Minibinder design against a Pseudomonadota anti-sigma factor antagonist

Target sequence: MTMEIQDADSVTVFTPIGRLDSNSSAGAEKQVAERIGAGAKRIVFDFSRLDYVSSAGLRVILMAAKQLRPLGGKLAICCMNAQIRDVFEMSGLLSLLVICDSRDAATSSVAG

Starting binder: NRAEERVARIIRAIRERIDEANRGENRRRARRAIAERFALLINHFLRNDDPDEVLEAFLELVDAALQ

A model of the two together, with the target as the first chain:
């Protein structure tokens, strides 16, 4: 699994490619934690190239949200496919996270 | 302590609802109840200094609900 990282203005966009599962999630979590630790506070996860998320992949998102909270940071997710949306719905996360249909909407939601 | 008791009650309630869902064909009501309880657990985790074991319990319960 590869994850692209793009910085524009004050927003950091993580674009995981392929699968976020028990094999890939630890590496992704480390990359995200390092960027937040280096000062990234406005985070977008762009799921447009992500095919699958397991419960282990949910850890990546939740640890980022927890790290951002004391920093006053913001997090949004965009472009979920139907299977990934079902996982987020079943896990109760759709009501707790900012979910957008496009990268532009997600970027705007965390900008400020 | 009251916060630890609340987390424990939420986890137990989620487990019971997953067991109910696994026994029945009318899973939509059970799924909604499970998702509502998951949201309570994770909202607590995000707002408090709960230990990582709470997150791990959540992930294990999600796996059980998805199977």

The site was a mostly helical face of the target. Its Leu58, Leu62, Met63, Ala65, Val87, Met90, Leu93 and Leu96 formed a hydrophobic surface, accompanied by the small Ser55, Ser91 and Gly92 and the basic Arg59, Lys66 and Arg69. The binder met this face with helices 2 and 3 and the loop between them.

All structures and outcomes here are computational predictions, and none was checked by experiment. Each variant was built on and compared with the template, the best design at that point, beginning with the starting binder. Mutations always refer to the binder.

1. L46I+R47Q+L55M+E56D left predicted binding about the same, and the starting template stayed. In helix 2, Ile46 retained contact with target Ala65 but not Lys66, while Gln47 removed a positive charge beside target Arg69. In helix 3, Met55 covered target Arg59, Leu62 and Met63 as leucine had, and Asp56 preserved the salt bridge to Arg59. These mostly conservative changes appeared to be tolerated together.

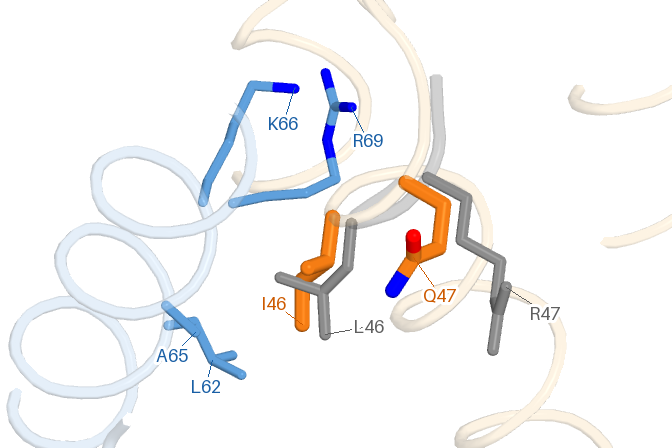
L46I and R47Q near target Leu62, Ala65, Lys66 and Arg69, with old side chains gray, new ones orange and target residues blue. Only one of the repeated predictions is pictured each time, with dashes for its possible hydrogen bonds; only those that persist from model to model count as bonds in the text.

2. R2P+F38L+R47E+P51A gave a predicted gain and became the template. Leu38, in helix 2, kept phenylalanine's contact with target Ser91, while binder Ala35 took over its contact with Met90. Glu47 only grazed target Arg69, but replacing arginine may have relieved repulsion there. Pro2 lay off the interface, and Ala51 just brushed target Lys66. No mutation could be credited individually.

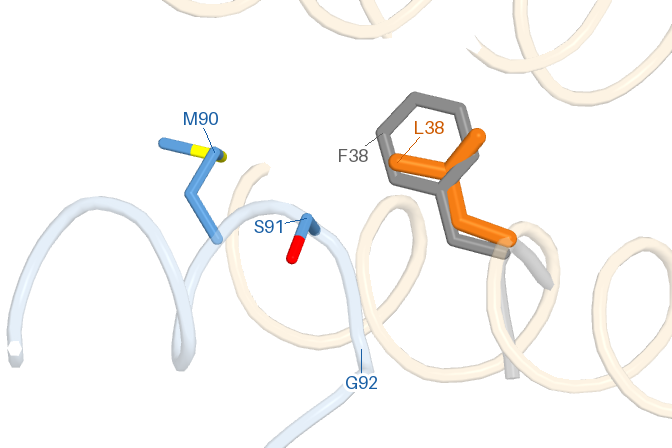
F38L beside target Met90, Ser91 and Gly92.

3. N26G+R37G+L66M brought a further predicted gain, and all three were carried forward. Positions 26 and 37 had no lasting target contact before or after. Met66, at the end of helix 3, rested against target Met90 as leucine had, and binder Ile42 regained contact with target Leu62. Flexible methionine may have fitted better, although the glycines could also have acted indirectly.

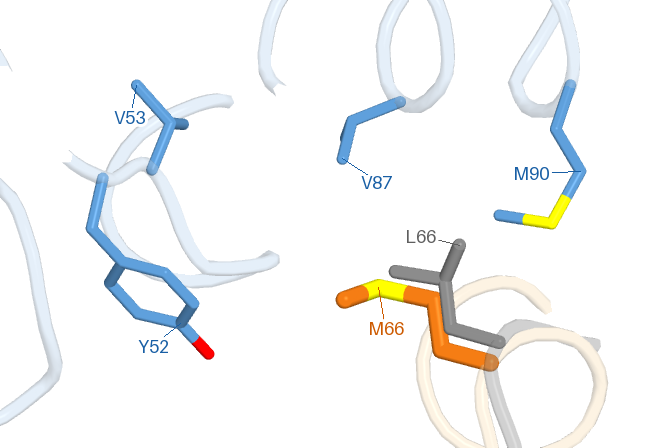
L66M with target Tyr52, Val53, Val87 and Met90.

4. L38G+E47D+L55V produced a large predicted loss and was discarded. Gly38 hardly reached target Ser91, and Val55 only skimmed target Arg59 and Leu62, losing Met63. Binder Phe58 also lost target Leu58 and Leu62. Asp47 formed a salt bridge with target Arg69, but this apparently could not compensate for shrinking two interface leucines.

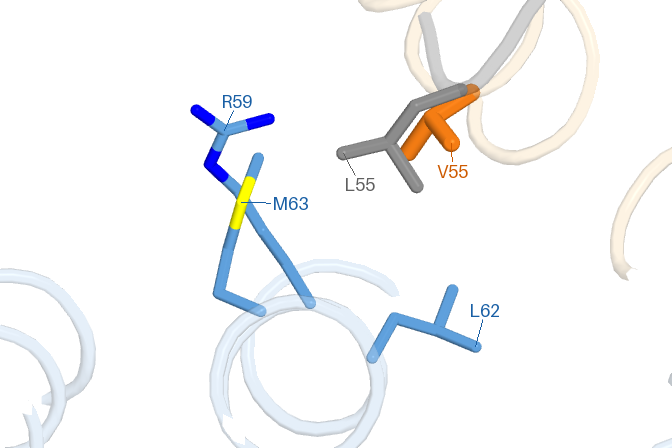
L55V facing target Arg59, Leu62 and Met63.

5. A39H+L46F+A51Q made no appreciable predicted difference, so the template was unchanged. His39 hydrogen-bonded to the backbone of target Gly92 but gave up alanine's contact with Leu96. Phe46 extended beyond target Ala65 and Lys66 to Leu62 and Leu96, and Gln51 made no lasting contact. Binder Ile42, Phe45 and Phe58 each lost hydrophobic contact, suggesting that packing was redistributed without being improved.

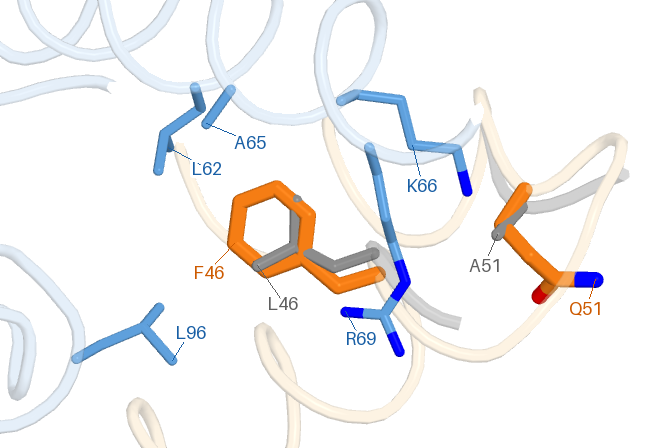
L46F and A51Q near target Leu62, Ala65, Lys66, Arg69 and Leu96.

6. With L38I+D49E+M66R, the predicted loss was large, and the template was kept. Ile38 still met target Ser91, Arg66 still met target Met90, and Glu49 added a backbone hydrogen bond to target Lys66. However, binder Ala39 left target Gly92 and binder Ala65 left Met90. Isoleucine's branching near the backbone, or a charge beside hydrophobic Met90, may have disturbed the fit.

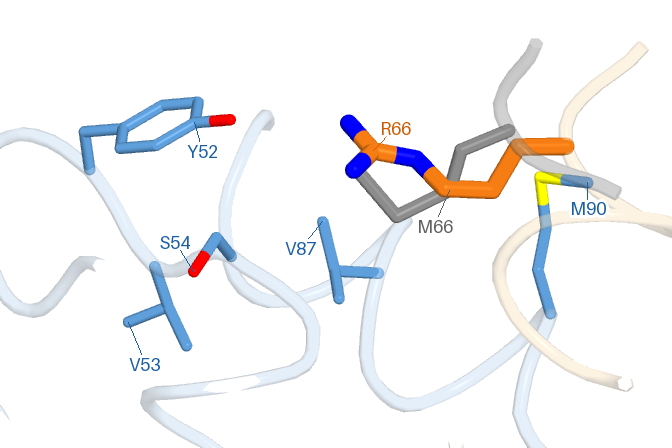
M66R among target Tyr52, Val53, Ser54, Val87 and Met90.

7. L38V+N43R+E47F+M66F was dropped after a large predicted loss. Phe66 reached target Val87 as well as Met90, and Phe47 lay against target Arg69, whereas Arg43 lost asparagine's light contact with target Leu96. Val38 shifted from target Ser91 to Gly92, and binder Ala39 and Ile42 lost Gly92 and Leu93, respectively. Poorer seating of helix 2 may have outweighed the added aromatic contacts.

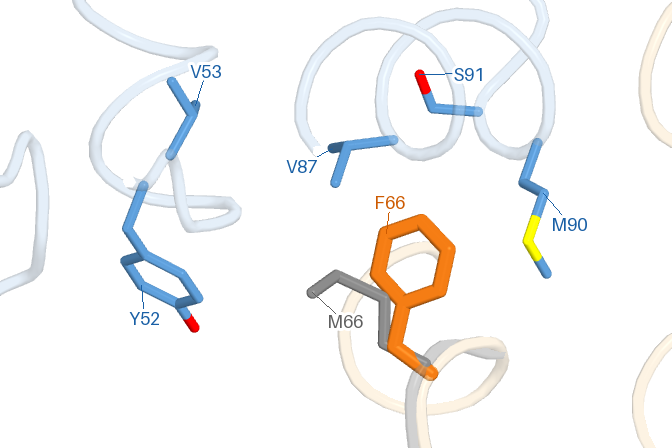
M66F near target Val87, Met90 and Ser91.

8. L38K+L59S+D63Q led to a large predicted loss and was not kept. The binder could not be placed reliably, so its new contacts were unknown. In the template, Leu38 met target Ser91, Leu59 lay against target Ser55 and Arg59, and Asp63 hydrogen-bonded to Ser55. Making both leucines polar probably removed important nonpolar packing.

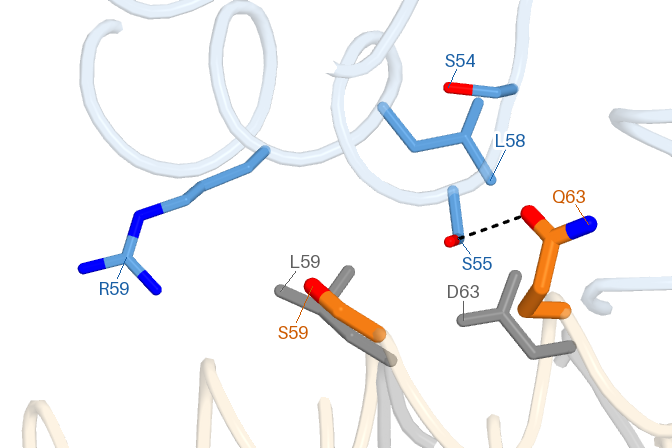
L59S and D63Q by target Ser54, Ser55, Leu58 and Arg59.

9. L46D+L55W+M66L also incurred a large predicted loss, leaving the template in place. No dependable binding arrangement emerged. Aspartate put a charge where leucine had covered target Ala65 and Lys66, and tryptophan may have been too bulky for the space by target Arg59, Leu62 and Met63. Leu66, which had met target Met90 in earlier templates, was a less likely cause.

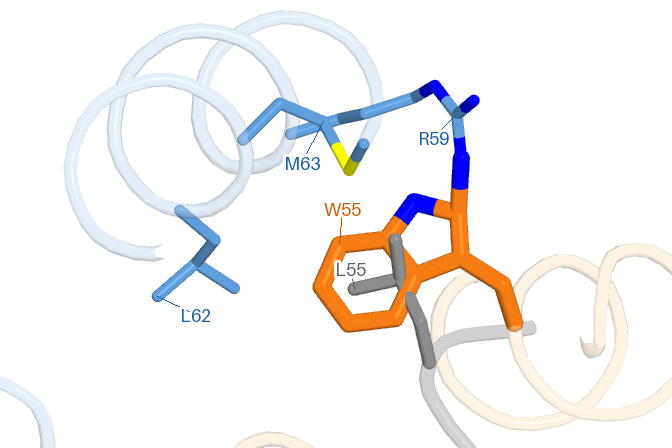
L55W with target Arg59, Leu62 and Met63.

10. For L38H+E56D+V62W, the result was a large predicted loss and no change of template. His38 still contacted target Ser91, and Asp56 kept the salt bridge to target Arg59. Trp62, in helix 3, added target Ser54 and Val87 to valine's partners Ser55, Leu58 and Ser91. Yet binder Ala39 and Ala65 lost target Gly92 and Met90, respectively, suggesting that the rings pushed neighboring residues away.

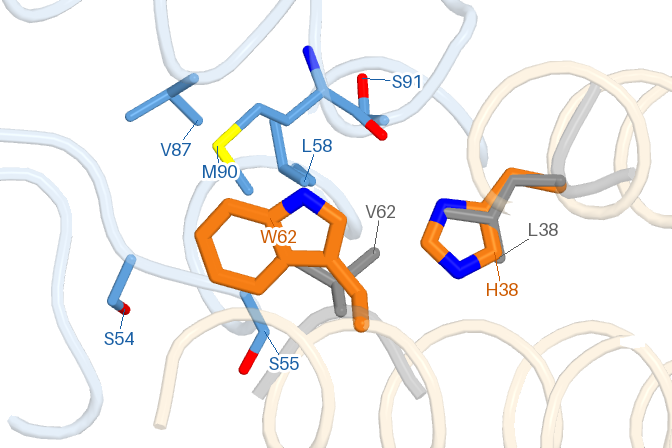
V62W and L38H around target Ser54, Ser55, Leu58, Val87, Met90 and Ser91.

11. N22H+R27V+L59M yielded a predicted gain and took over as the template. Positions 22 and 27 remained off the interface. Met59, in helix 3, kept leucine's contacts with target Ser55 and Arg59 and also reached Ala56, although binder Leu55 lost target Leu62. The longer, unbranched side chain plausibly suited this patch, but its effect was not isolated.

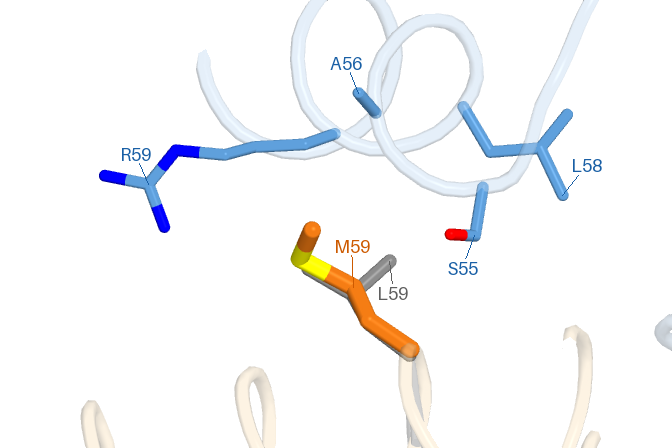
L59M against target Ser55, Ala56, Leu58 and Arg59.

12. F45M+L46M+D63N showed a predicted loss and was set aside. Met45 lost the ring's packing against target Leu62 and Lys66, and Met46 lost leucine's packing against target Arg69, though the backbone hydrogen bonds at both positions survived. Asn63 still hydrogen-bonded to target Ser55, but without aspartate's charge. Thinner packing at the end of helix 2 was a plausible cause.

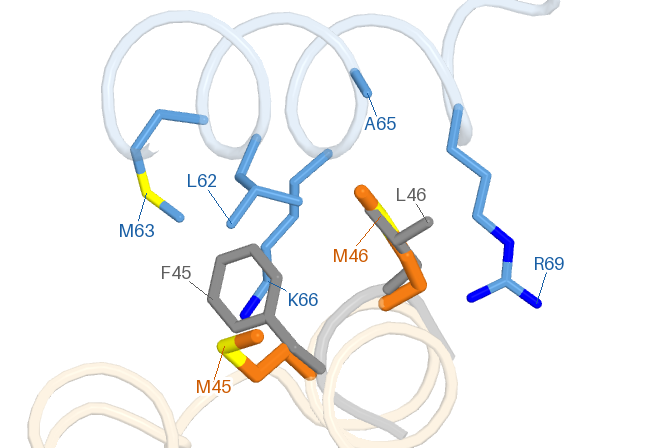
L46M and F45M near target Leu62, Met63, Ala65, Lys66 and Arg69.

13. R31I+I34V+L55H resulted in a large predicted loss, so the template stood. In helix 2, Ile31 preserved contact with target Met90, and position 34 still only grazed it. His55 hydrogen-bonded to target Arg59 but lost leucine's contact with Met63, while binder Met59 lost Arg59. A polar bond seemed a poor exchange for hydrophobic coverage here.

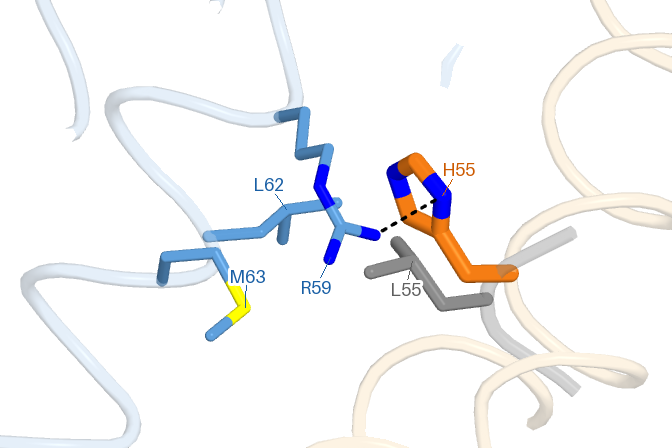
L55H beside target Arg59, Leu62 and Met63.

14. A predicted loss followed N43E+M59L+L61F, which was not adopted. Glu43 met target Leu96 as asparagine had, and position 61 stayed off the interface. Returning to Leu59 gave up target Ala56, consistent with a benefit from methionine. However, binder Leu55 and Phe58 gained target Leu62 and Leu93, respectively, so the contacts explained the result only partly.

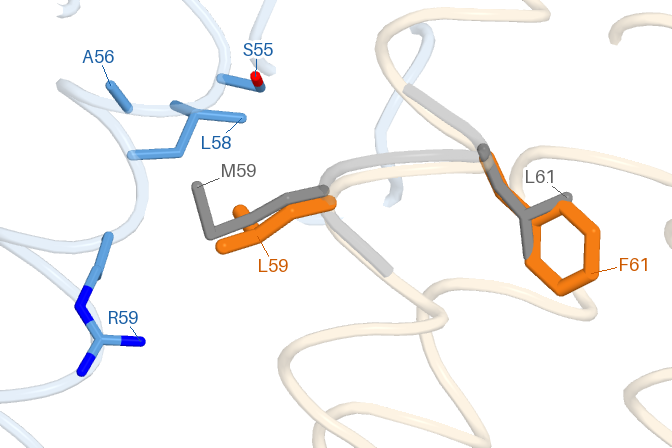
M59L and L61F with target Ser55, Ala56, Leu58 and Arg59.

15. L38S+D49P+M59L suffered a large predicted loss and left the template unchanged. Ser38 traded leucine's packing for a hydrogen bond to the backbone of target Ser91, and binder Ala39 lost target Gly92. Pro49, like aspartate, only brushed target Lys66, while Leu59 again missed target Ala56. Salt bridges from binder Glu47 and Asp52 to target Arg69 and Lys66, respectively, apparently could not offset the lost packing.

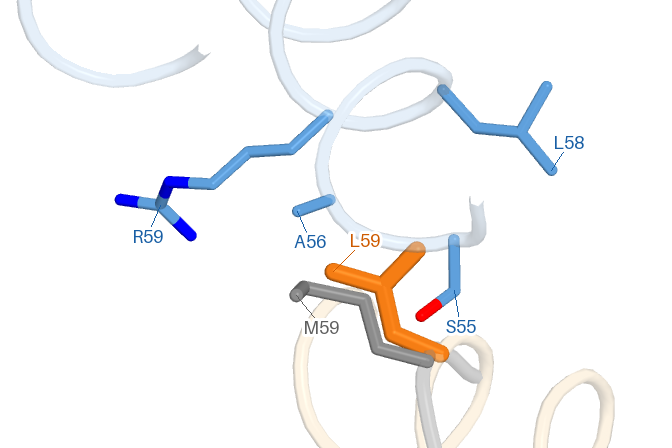
M59L near target Ser55, Ala56, Leu58 and Arg59.

16. L46W+N48D+D63H was set aside with a large predicted loss. Its position on the target was too uncertain to assign contacts. Tryptophan may have overfilled leucine's space by target Ala65, Lys66 and Arg69, although phenylalanine had been accommodated there. The other mutations altered Asn48 and Asp63, which had made hydrogen bonds with target Lys66 and Ser55, respectively.

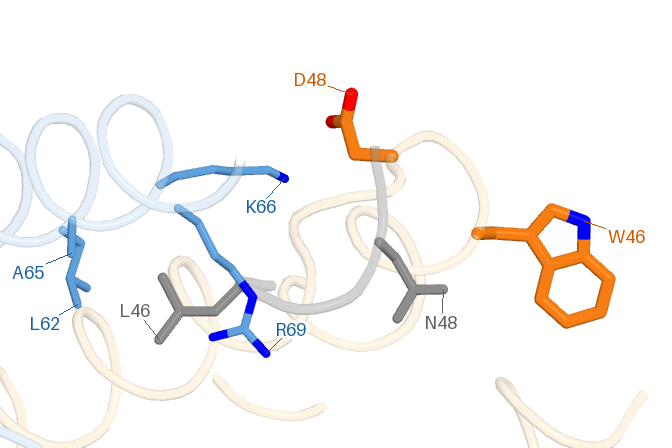
L46W and N48D laid onto the template's pose, near target Leu62, Ala65, Lys66 and Arg69.

17. I42P+L55K+F58L+M59F caused a large predicted loss and was discarded. No reliable complex was obtained. Proline probably disrupted helix 2 where isoleucine had covered target Leu62, Leu93 and Leu96, and Lys55 risked repulsion from target Arg59. Leu58 removed the ring that had met target Leu58, Leu62 and Ser91, while Phe59 added bulk by target Ser55 and Ala56. Any of these could have contributed.

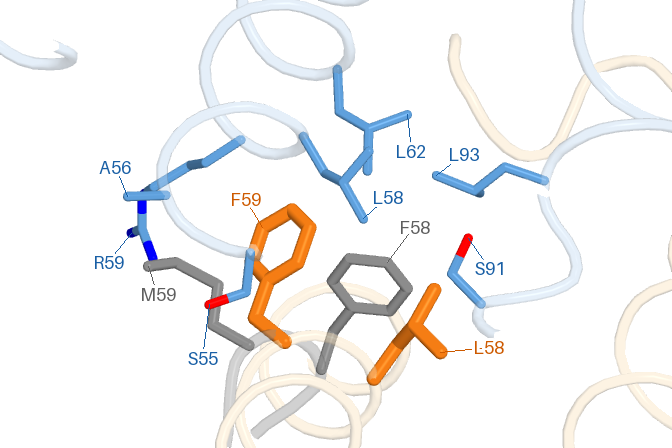
M59F and F58L among target Ser55, Ala56, Leu58, Arg59, Leu62, Ser91 and Leu93.

18. I34V+L38I+L55A gave a large predicted loss, and the template was retained. Val34 lost its faint contact with target Met90, while Ile38 kept target Ser91. Ala55 only skimmed target Arg59, Leu62 and Met63, and binder Ile42 lost Leu62. Alanine was probably too short, although isoleucine at 38 had also accompanied a large loss in variant 6.

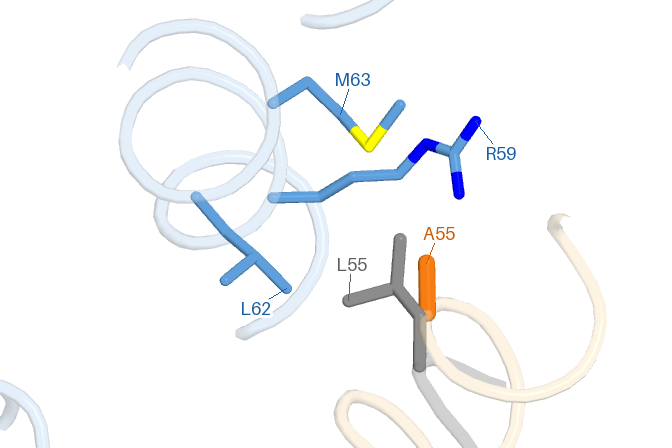
L55A facing target Arg59, Leu62 and Met63.

The best design overall was variant 11, which combined R2P+F38L+R47E+P51A, N26G+R37G+L66M and N22H+R27V+L59M. It showed a large predicted gain over the starting binder, and its interface was modelled with confidence.

Final binder: NPAEERVARIIRAIRERIDEAHRGEGVRRARRAIAEGLALLINHFLENDDADEVLEAFMELVDAAMQ

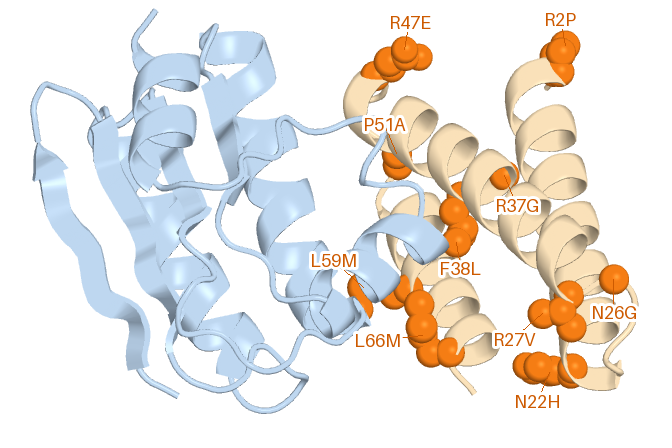
The final complex, with the target pale blue, the binder pale orange and side chains that differ from the start as orange spheres.

The predictions favored close-fitting hydrophobic side chains, though mutations always came in groups and individual preferences remain inferences. On binder helix 2, Leu38 met target Ser91, Ala39 met Gly92, and Ile42 covered Leu62, Leu93 and Leu96. Every replacement of Leu38 accompanied a large predicted loss, often with Ala39 parting from Gly92. Binder Phe45 and Leu46 covered the region from target Leu62 to Arg69, with backbone hydrogen bonds to Lys66 and Arg69. Position 46 appeared to tolerate isoleucine or phenylalanine.

On binder helix 3, the predictions favored leucine at 55, with methionine tolerated, to cover target Arg59 and Met63. Phe58 and Val62 sat against target Leu58 and Ser91, and Asp63 hydrogen-bonded to target Ser55. Methionine was favored at 59, reaching target Ala56, and more tentatively at 66, against target Val87 and Met90.

The predictions argued against shrinking binder positions 38 and 55 or making them polar, against tryptophan at 46, 55 or 62, and against proline at 42. Avoiding a positive charge beside target Arg69 may help, but added salt bridges and hydrogen bonds did not rescue predicted binding in variants that lost hydrophobic packing.